The binder covers a patch of strands and loops on its target, a DUF35 domain-containing protein, where hydrophobic side chains lie among acidic residues, histidines and an arginine. That binder is a nanobody (VHH), numbered sequentially, not by an antibody scheme. Every structure and every effect on binding here comes from computation, not experiment.

Target: MFVKQCEWISKDALEAMLTIGDTETQCVAFCHPCHMNVGDMLLEPVLAISIKNVAKMAAGSQPYVLRIDDGFVYEILAEVASVEKSLVVAGEITIELDDVLPGDINVGDMISFSCGRLDVIS

Starting nanobody, our first incumbent: QLQLVESGGGLVQAGGSLRLSCTASGSVYKMGWFRQGPGKEREFVASIWWRDGRTYYADSVKGRFTISRDNAKNTLYLQMNSLKSEDTAVYYCAAEARSSTLPGDWHWGKGTRVTVSS

Co-folded model of the target and the binder:
Amino acid sequence: MFVKQCEWISKDALEAMLTIGDTETQCVAFCHPCHMNVGDMLLEPVLAISIKNVAKMAAGSQPYVLRIDDGFVYEILAEVASVEKSLVVAGEITIELDDVLPGDINVGDMISFSCGRLDVIS
Amino acid sequence: QLQLVESGGGLVQAGGSLRLSCTASGSVYKMGWFRQGPGKEREFVASIWWRDGRTYYADSVKGRFTISRDNAKNTLYLQMNSLKSEDTAVYYCAAEARSSTLPGDWHWGKGTRVTVSS
């Protein structure tokens, strides 16, 4: 995944909104402090904060990362990659949830959830 | 509303050390320190991601300052070593509250003054 666009909120405060993605998928994430440039590769998962409505989905459900109303809220369906690290994968996007997964969730499960914002950890 | 209370500022000689503290009244995603020197704009100093403790530093303080937190006390620290006259500023504690997801919506303390004398 690569930085496709950088829109500064405040250069002095190092606050930016980044468009992250590849040819098929992208998301908009907040980055602070931001030292990223267009074309840089992400080495860390994207962080999802304010997690709500975690639910198990049927095996074989199609992943998505859906931006709501051009805002900061996302609706996500993803495969659990790590319970201990709260990692999920939707296509080529790896997402860390800023919360503990419910106790009955296992690696390989498909889950849906909403989040209030995505952040780039840098 | 989230409240932040700083302490630990004061007068210190160049080359000396000082430790700042800040206690938050509620849940946060990230906390940090900013500073504003005489006649200057407020600038980023350091931040720490609250859940896992990942840290970030401005180049001007890297290697001299250490940010840390105590989750049990909901308290942020800044250990400042090898202080220089250029570090003279009002230091502000800042936090992003878990009650808001608006990007860049920092809550601010009232600040604590640090003066570094030659």
């Amino acid at each position: 995944m690569f930085v496709k666009q950088c829109e500064w909120i405040s250069k002095d405060a190092l606050e930016a909104m980044l468009t992250i993605g590849d040819t098929e998928t992208q998301c908009v994430a907040f980055c602070h402090p931001c030292h990223m440039n267009v074309g840089d590769m992400l080495l860390e998962p994207v962080l999802a904060i304010s997690i709500k409505n975690v639910a198990k989905m049927a095996a074989g459900s199609q992943p998505y990362v859906l931006r709501i109303d051009d805002g900061f809220v996302y609706e996500i369906l993803a495969e659990v990659a790590s319970v201990e690290k709260s990692l999920v994968v939707a296509g080529e996007i790896t997402i860390e949830l800023d919360d503990v997964l419910p106790g009955d969730i296992n690696v390989g499960d498909m889950i849906s959830f909403s989040c209030g914002r995505l952040d780039v950890i840098s | 509303q989230l409240q932040l209370v700083e302490s630990g500022g004061g007068l210190v000689q160049a080359g000396g050390s000082l430790r700042l503290s800040c206690t938050a009244s509620g849940s946060v995603y990230k906390m940090g320190w900013f500073r504003q020197g005489p006649g200057k704009e407020r600038e980023f100093v350091a931040s720490i991601w609250w859940r896992d403790g990942r840290t970030y530093y401005a180049d001007s303080v890297k290697g001299r300052f250490t940010i840390s937190r105590d989750n049990a006390k909901n308290t942020l620290y800044l250990q400042m070593n090898s202080l220089k006259s250029e570090d003279t500023a009002v230091y502000y504690c800042a936090a992003e509250a878990r009650s808001s997801t608006l990007p860049g919506d920092w809550h601010w303390g009232k600040g604590t003054r640090v003066t570094v004398s030659s």

Q: How would you characterise the effect of E96Q?

A: Predicted binding is essentially unchanged, so the incumbent stays. The binder's E96 forms a salt bridge with target R117, and glutamine hydrogen-bonds to the same arginine. A neutral polar partner apparently serves about as well as a charged one.

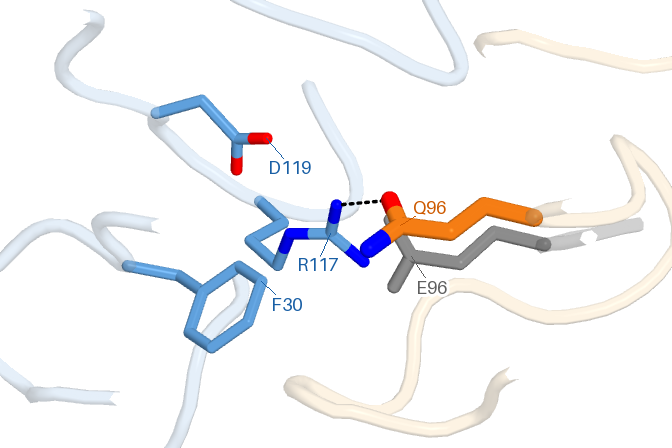
E96Q beside target F30, R117 and D119, with the old side chain gray, the new one orange and target residues blue. These views use one predicted model apiece and draw its polar contacts as dashes; the text counts only contacts that most of the models share.

Q: Does Y56W compromise binding?

A: No, it is a predicted improvement, and we keep it. Both rings rest on target P33, but tryptophan hydrogen-bonds to the backbone of target S122, where tyrosine only packs. Binder F34 also gains contact with target A13, and binder W49 moves from target D119 to D98, so the benefit may be partly indirect.

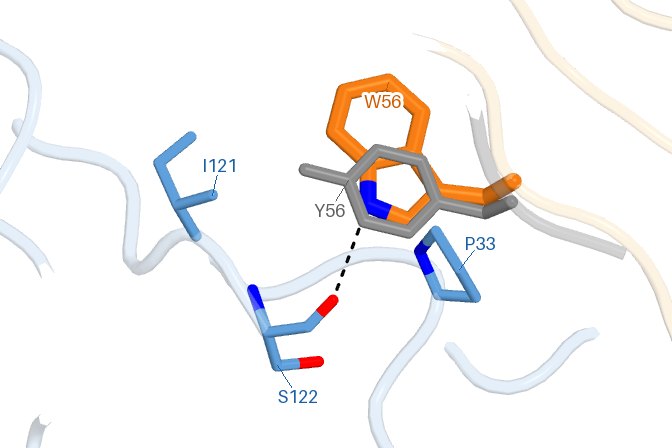
Y56W with target P33, I121 and S122.

Q: Does the P103L mutant retain, exceed or fall short of the incumbent's binding?

A: It falls short in the prediction. Proline sits against the target's hydrophobic M17, F30 and F72. Leucine keeps both phenylalanines but trades M17 for target I9, and the nanobody shifts. Shape seems to matter here as well as hydrophobicity.

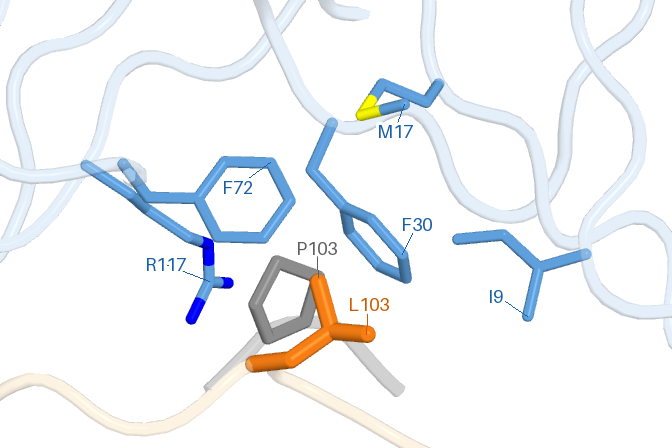
P103L among target I9, M17, F30 and F72.

Q: What does E96G do to binding?

A: It greatly impairs modelled binding. Glycine has no side chain to offer target R117, and binder K30 loses a hydrogen bond to target H32. Since glutamine is tolerated, the likely problem is leaving R117 without this polar partner, perhaps compounded by a looser backbone.

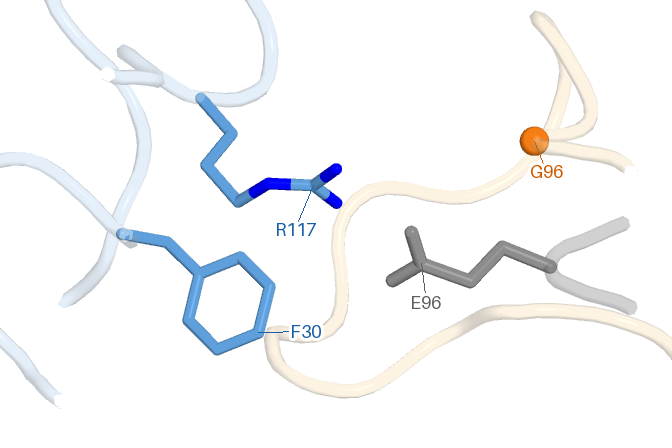
E96G near target F30 and R117.

Q: Is binding compromised by Y29R?

A: No, computed binding improves, and this mutant becomes the incumbent. Arginine lies against target I49 as tyrosine does, while bringing a like charge near target R117. That hardly explains a gain, though new packing of binder E43 on target D12 and binder P103 on R117 may contribute.

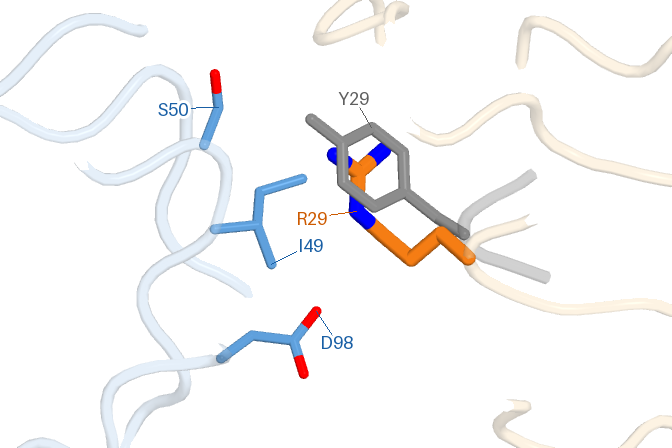
Y29R with target I49, S50 and D98.

Q: Where does P103E stand against the incumbent?

A: It is predicted to fall short. Glutamate still touches target F30, F72 and R117, but loses target M17, just as leucine does. The shared loss suggests that proline's compact, rigid ring fits this patch particularly well.

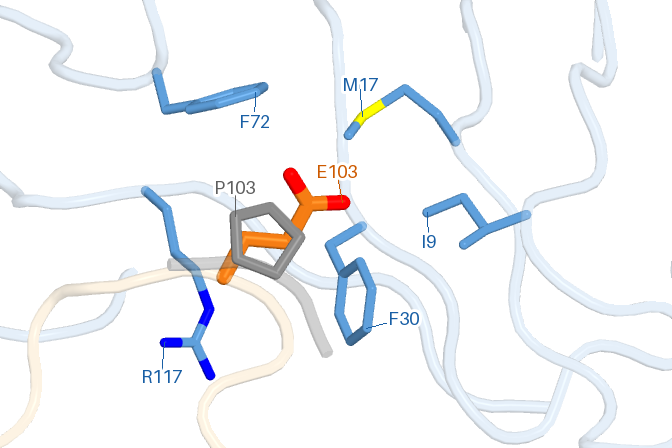
P103E among target M17, F30, F72 and R117.

Q: What is the binding outcome of W49R?

A: Predicted binding improves, and the replacement is carried forward. Tryptophan packs against target L47, I49 and D98 and hydrogen-bonds to D98, whereas arginine only grazes target L47 and I121. The explanation may lie nearby: binder R54 switches its salt bridge from the target's E96 to its E44, and binder D52 no longer sits near the like charge of target E96.

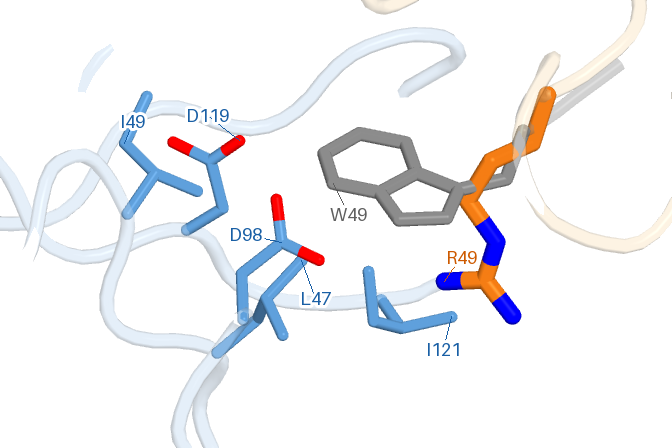
W49R with target L47, I49, D98 and I121.

Q: Does R51Y compromise binding relative to the incumbent?

A: Yes, in the model it does. The binder's R51 forms salt bridges with target E96 and D98, while tyrosine finds no lasting contact. This acidic pair probably favors a positive partner.

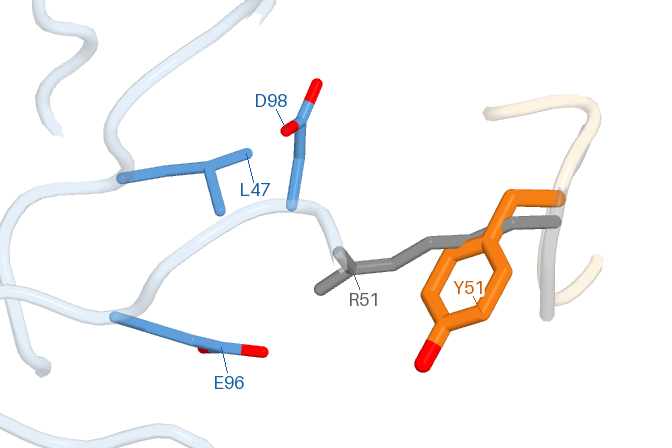
R51Y near target L47, E96 and D98.

Q: Does R51H match, beat or trail the incumbent?

A: It trails in predicted binding. Histidine also gives up both salt bridges and settles on nothing else. Being shorter than arginine and mostly neutral, it presumably lacks the reach and charge to engage the target's acids.

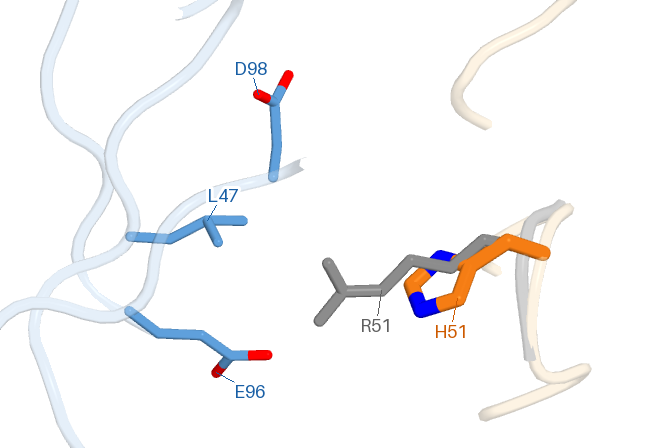
R51H near target L47, E96 and D98.

Q: How would you describe binding after E96R?

A: Severely impaired, by prediction. The binder's salt bridge to target R117 gives way to two arginines close together, so attraction probably turns into repulsion.

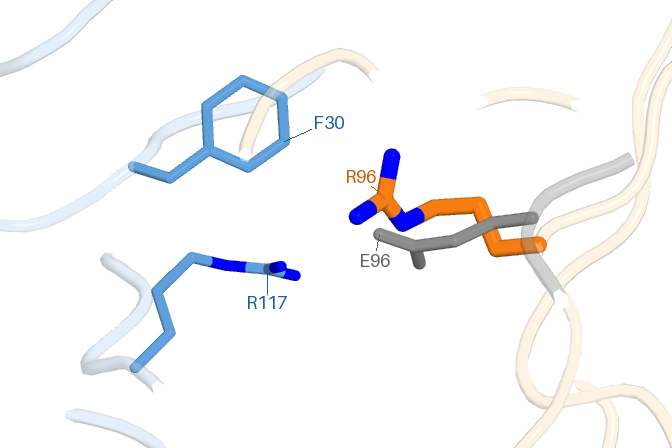
E96R beside target F30 and R117.

Q: Does E96K compromise binding?

A: Yes, computed binding is far worse. The mutant cannot be placed reliably on the target, so we have no new contacts to read. Losing the salt bridge and setting a positive charge near target R117 is a plausible cause, by analogy with arginine.

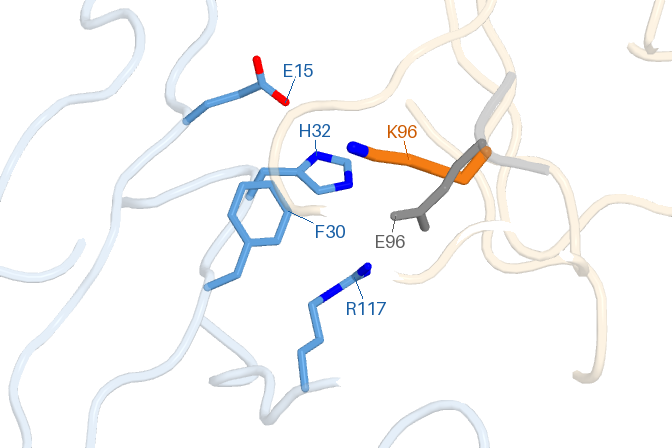
E96K with target E15, F30, H32 and R117.

Q: Does W106S retain, exceed or fall short of the incumbent's binding?

A: It is expected to fall far short. Serine preserves a hydrogen bond to target E15 but loses tryptophan's packing against target H32. Binder E43 and F44 also lose contacts at target D12 and A13. The hydrogen bond alone seems insufficient without the large ring.

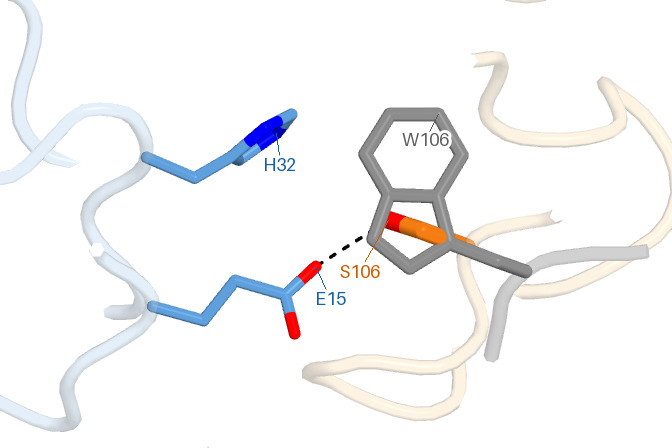
W106S beside target E15 and H32.

Q: How does T101V affect binding?

A: Modelled binding is about the same, and threonine stays. Valine likewise packs against target G116 and makes a backbone hydrogen bond to target R117. The two side chains have similar shapes, so the hydroxyl looks dispensable.

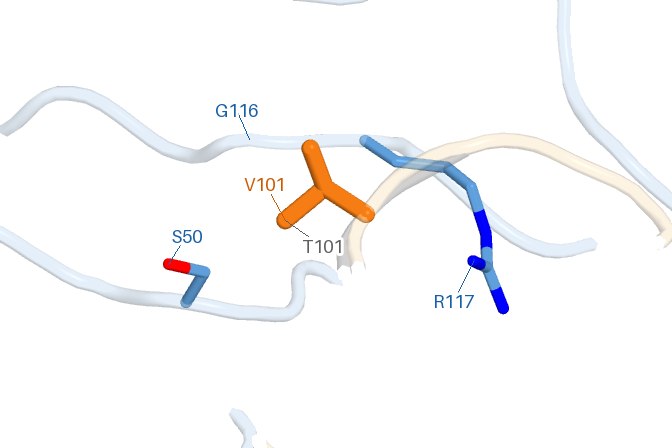
T101V with target S50, G116 and R117.

Q: Is binding compromised by G104K?

A: No, it is predicted to roughly match the incumbent, which we keep. Glycine only brushes target E15 and F30. Lysine packs against both and target I9, and forms a salt bridge with E15. Losses elsewhere, including binder K30's hydrogen bond to the backbone of target H32, may offset these gains.

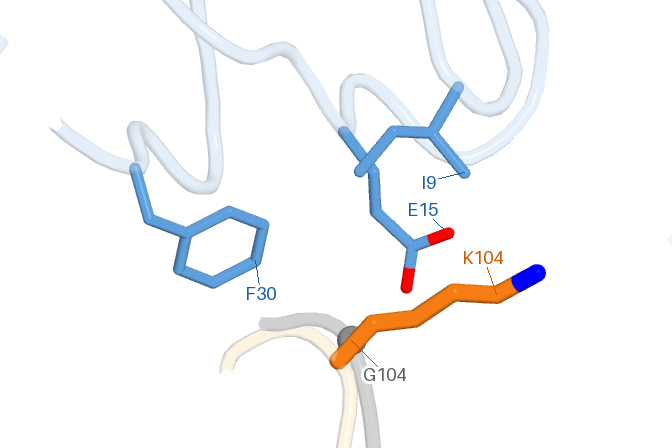
G104K among target I9, E15 and F30.

Q: Where does the R54I mutant stand against the incumbent?

A: Far below it in computed binding. Isoleucine loses the salt bridge to target E44 and makes no stable contact, while binder R51 loses its bridge to target D98. One replacement thus appears to loosen two charged attachments.

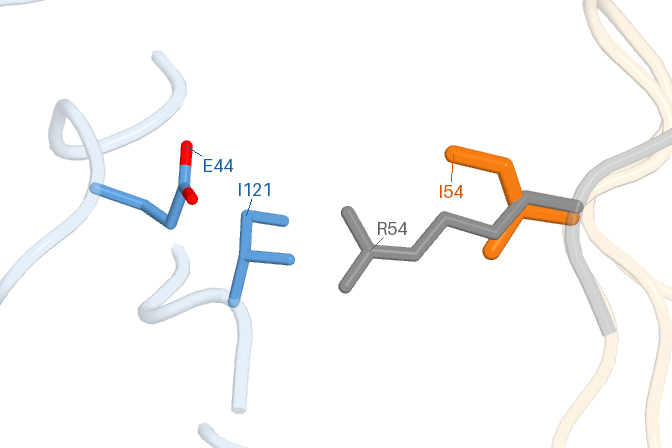
R54I near target E44 and I121.

Q: How would you characterise the effect of W106Y?

A: Predicted binding is impaired. Tyrosine packs against target E15 and H32, but its hydrogen bond goes to H32 instead of E15. Taken with serine's larger loss, this suggests that tryptophan is valuable for supplying both ring packing and the bond to E15.

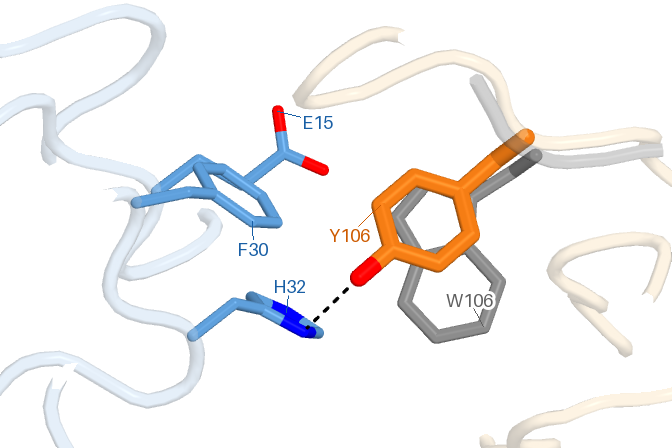
W106Y with target E15, F30 and H32.

Q: Does W56Y, restoring the starting residue, compromise binding?

A: Yes, modelled binding weakens. Tyrosine keeps the contact with target P33 but lacks the hydrogen bond to the backbone of target S122, supporting the idea that this bond contributes to tryptophan's advantage.

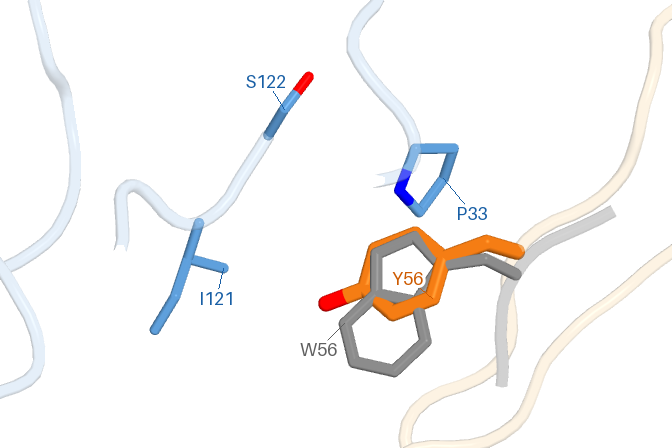
W56Y with target P33, I121 and S122.

The best design overall is Y29R+W49R+Y56W. It is predicted to bind far better than the starting nanobody, and its interface is modelled with confidence.

Final sequence: QLQLVESGGGLVQAGGSLRLSCTASGSVRKMGWFRQGPGKEREFVASIRWRDGRTWYADSVKGRFTISRDNAKNTLYLQMNSLKSEDTAVYYCAAEARSSTLPGDWHWGKGTRVTVSS

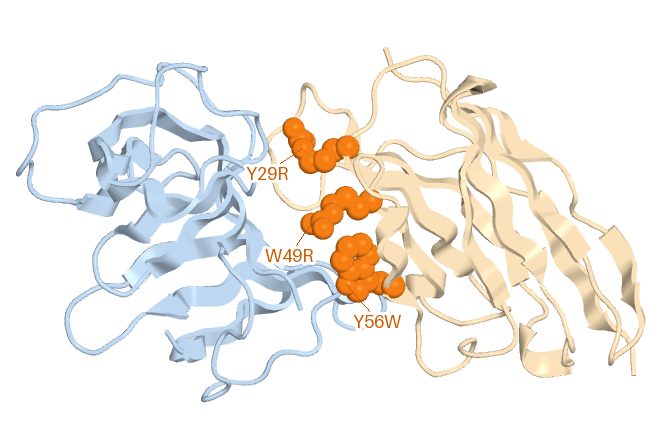
The whole final complex, with the target pale blue, the binder pale orange and the side chains of Y29R+W49R+Y56W as orange spheres.

So what does this target want from a binder? The predictions favor charge matched to each part of the surface: arginine at binder 51 for target E96 and D98, arginine at binder 54 for target E44, and glutamate or glutamine at binder 96 for target R117. For packing, they favor proline at binder 103 against target M17, F30 and F72, and tryptophans at binder 56 and 106, each combining a ring contact with a hydrogen bond.

Arginine also outperforms the starting aromatics at binder 29 and 49, for less certain reasons, although R29 does reach target D98 in the final complex. Binder K30 and F44 contact the target around H32, with F44 extending to its D12, A13 and L14, but neither is tested by replacement. Binder 101 accepts valine and 104 accepts lysine, without clear benefit.

The predictions argue against glycine or a positive charge at binder 96, removing the arginines at 51 or 54, shrinking either interface tryptophan, and putting leucine or glutamate at 103.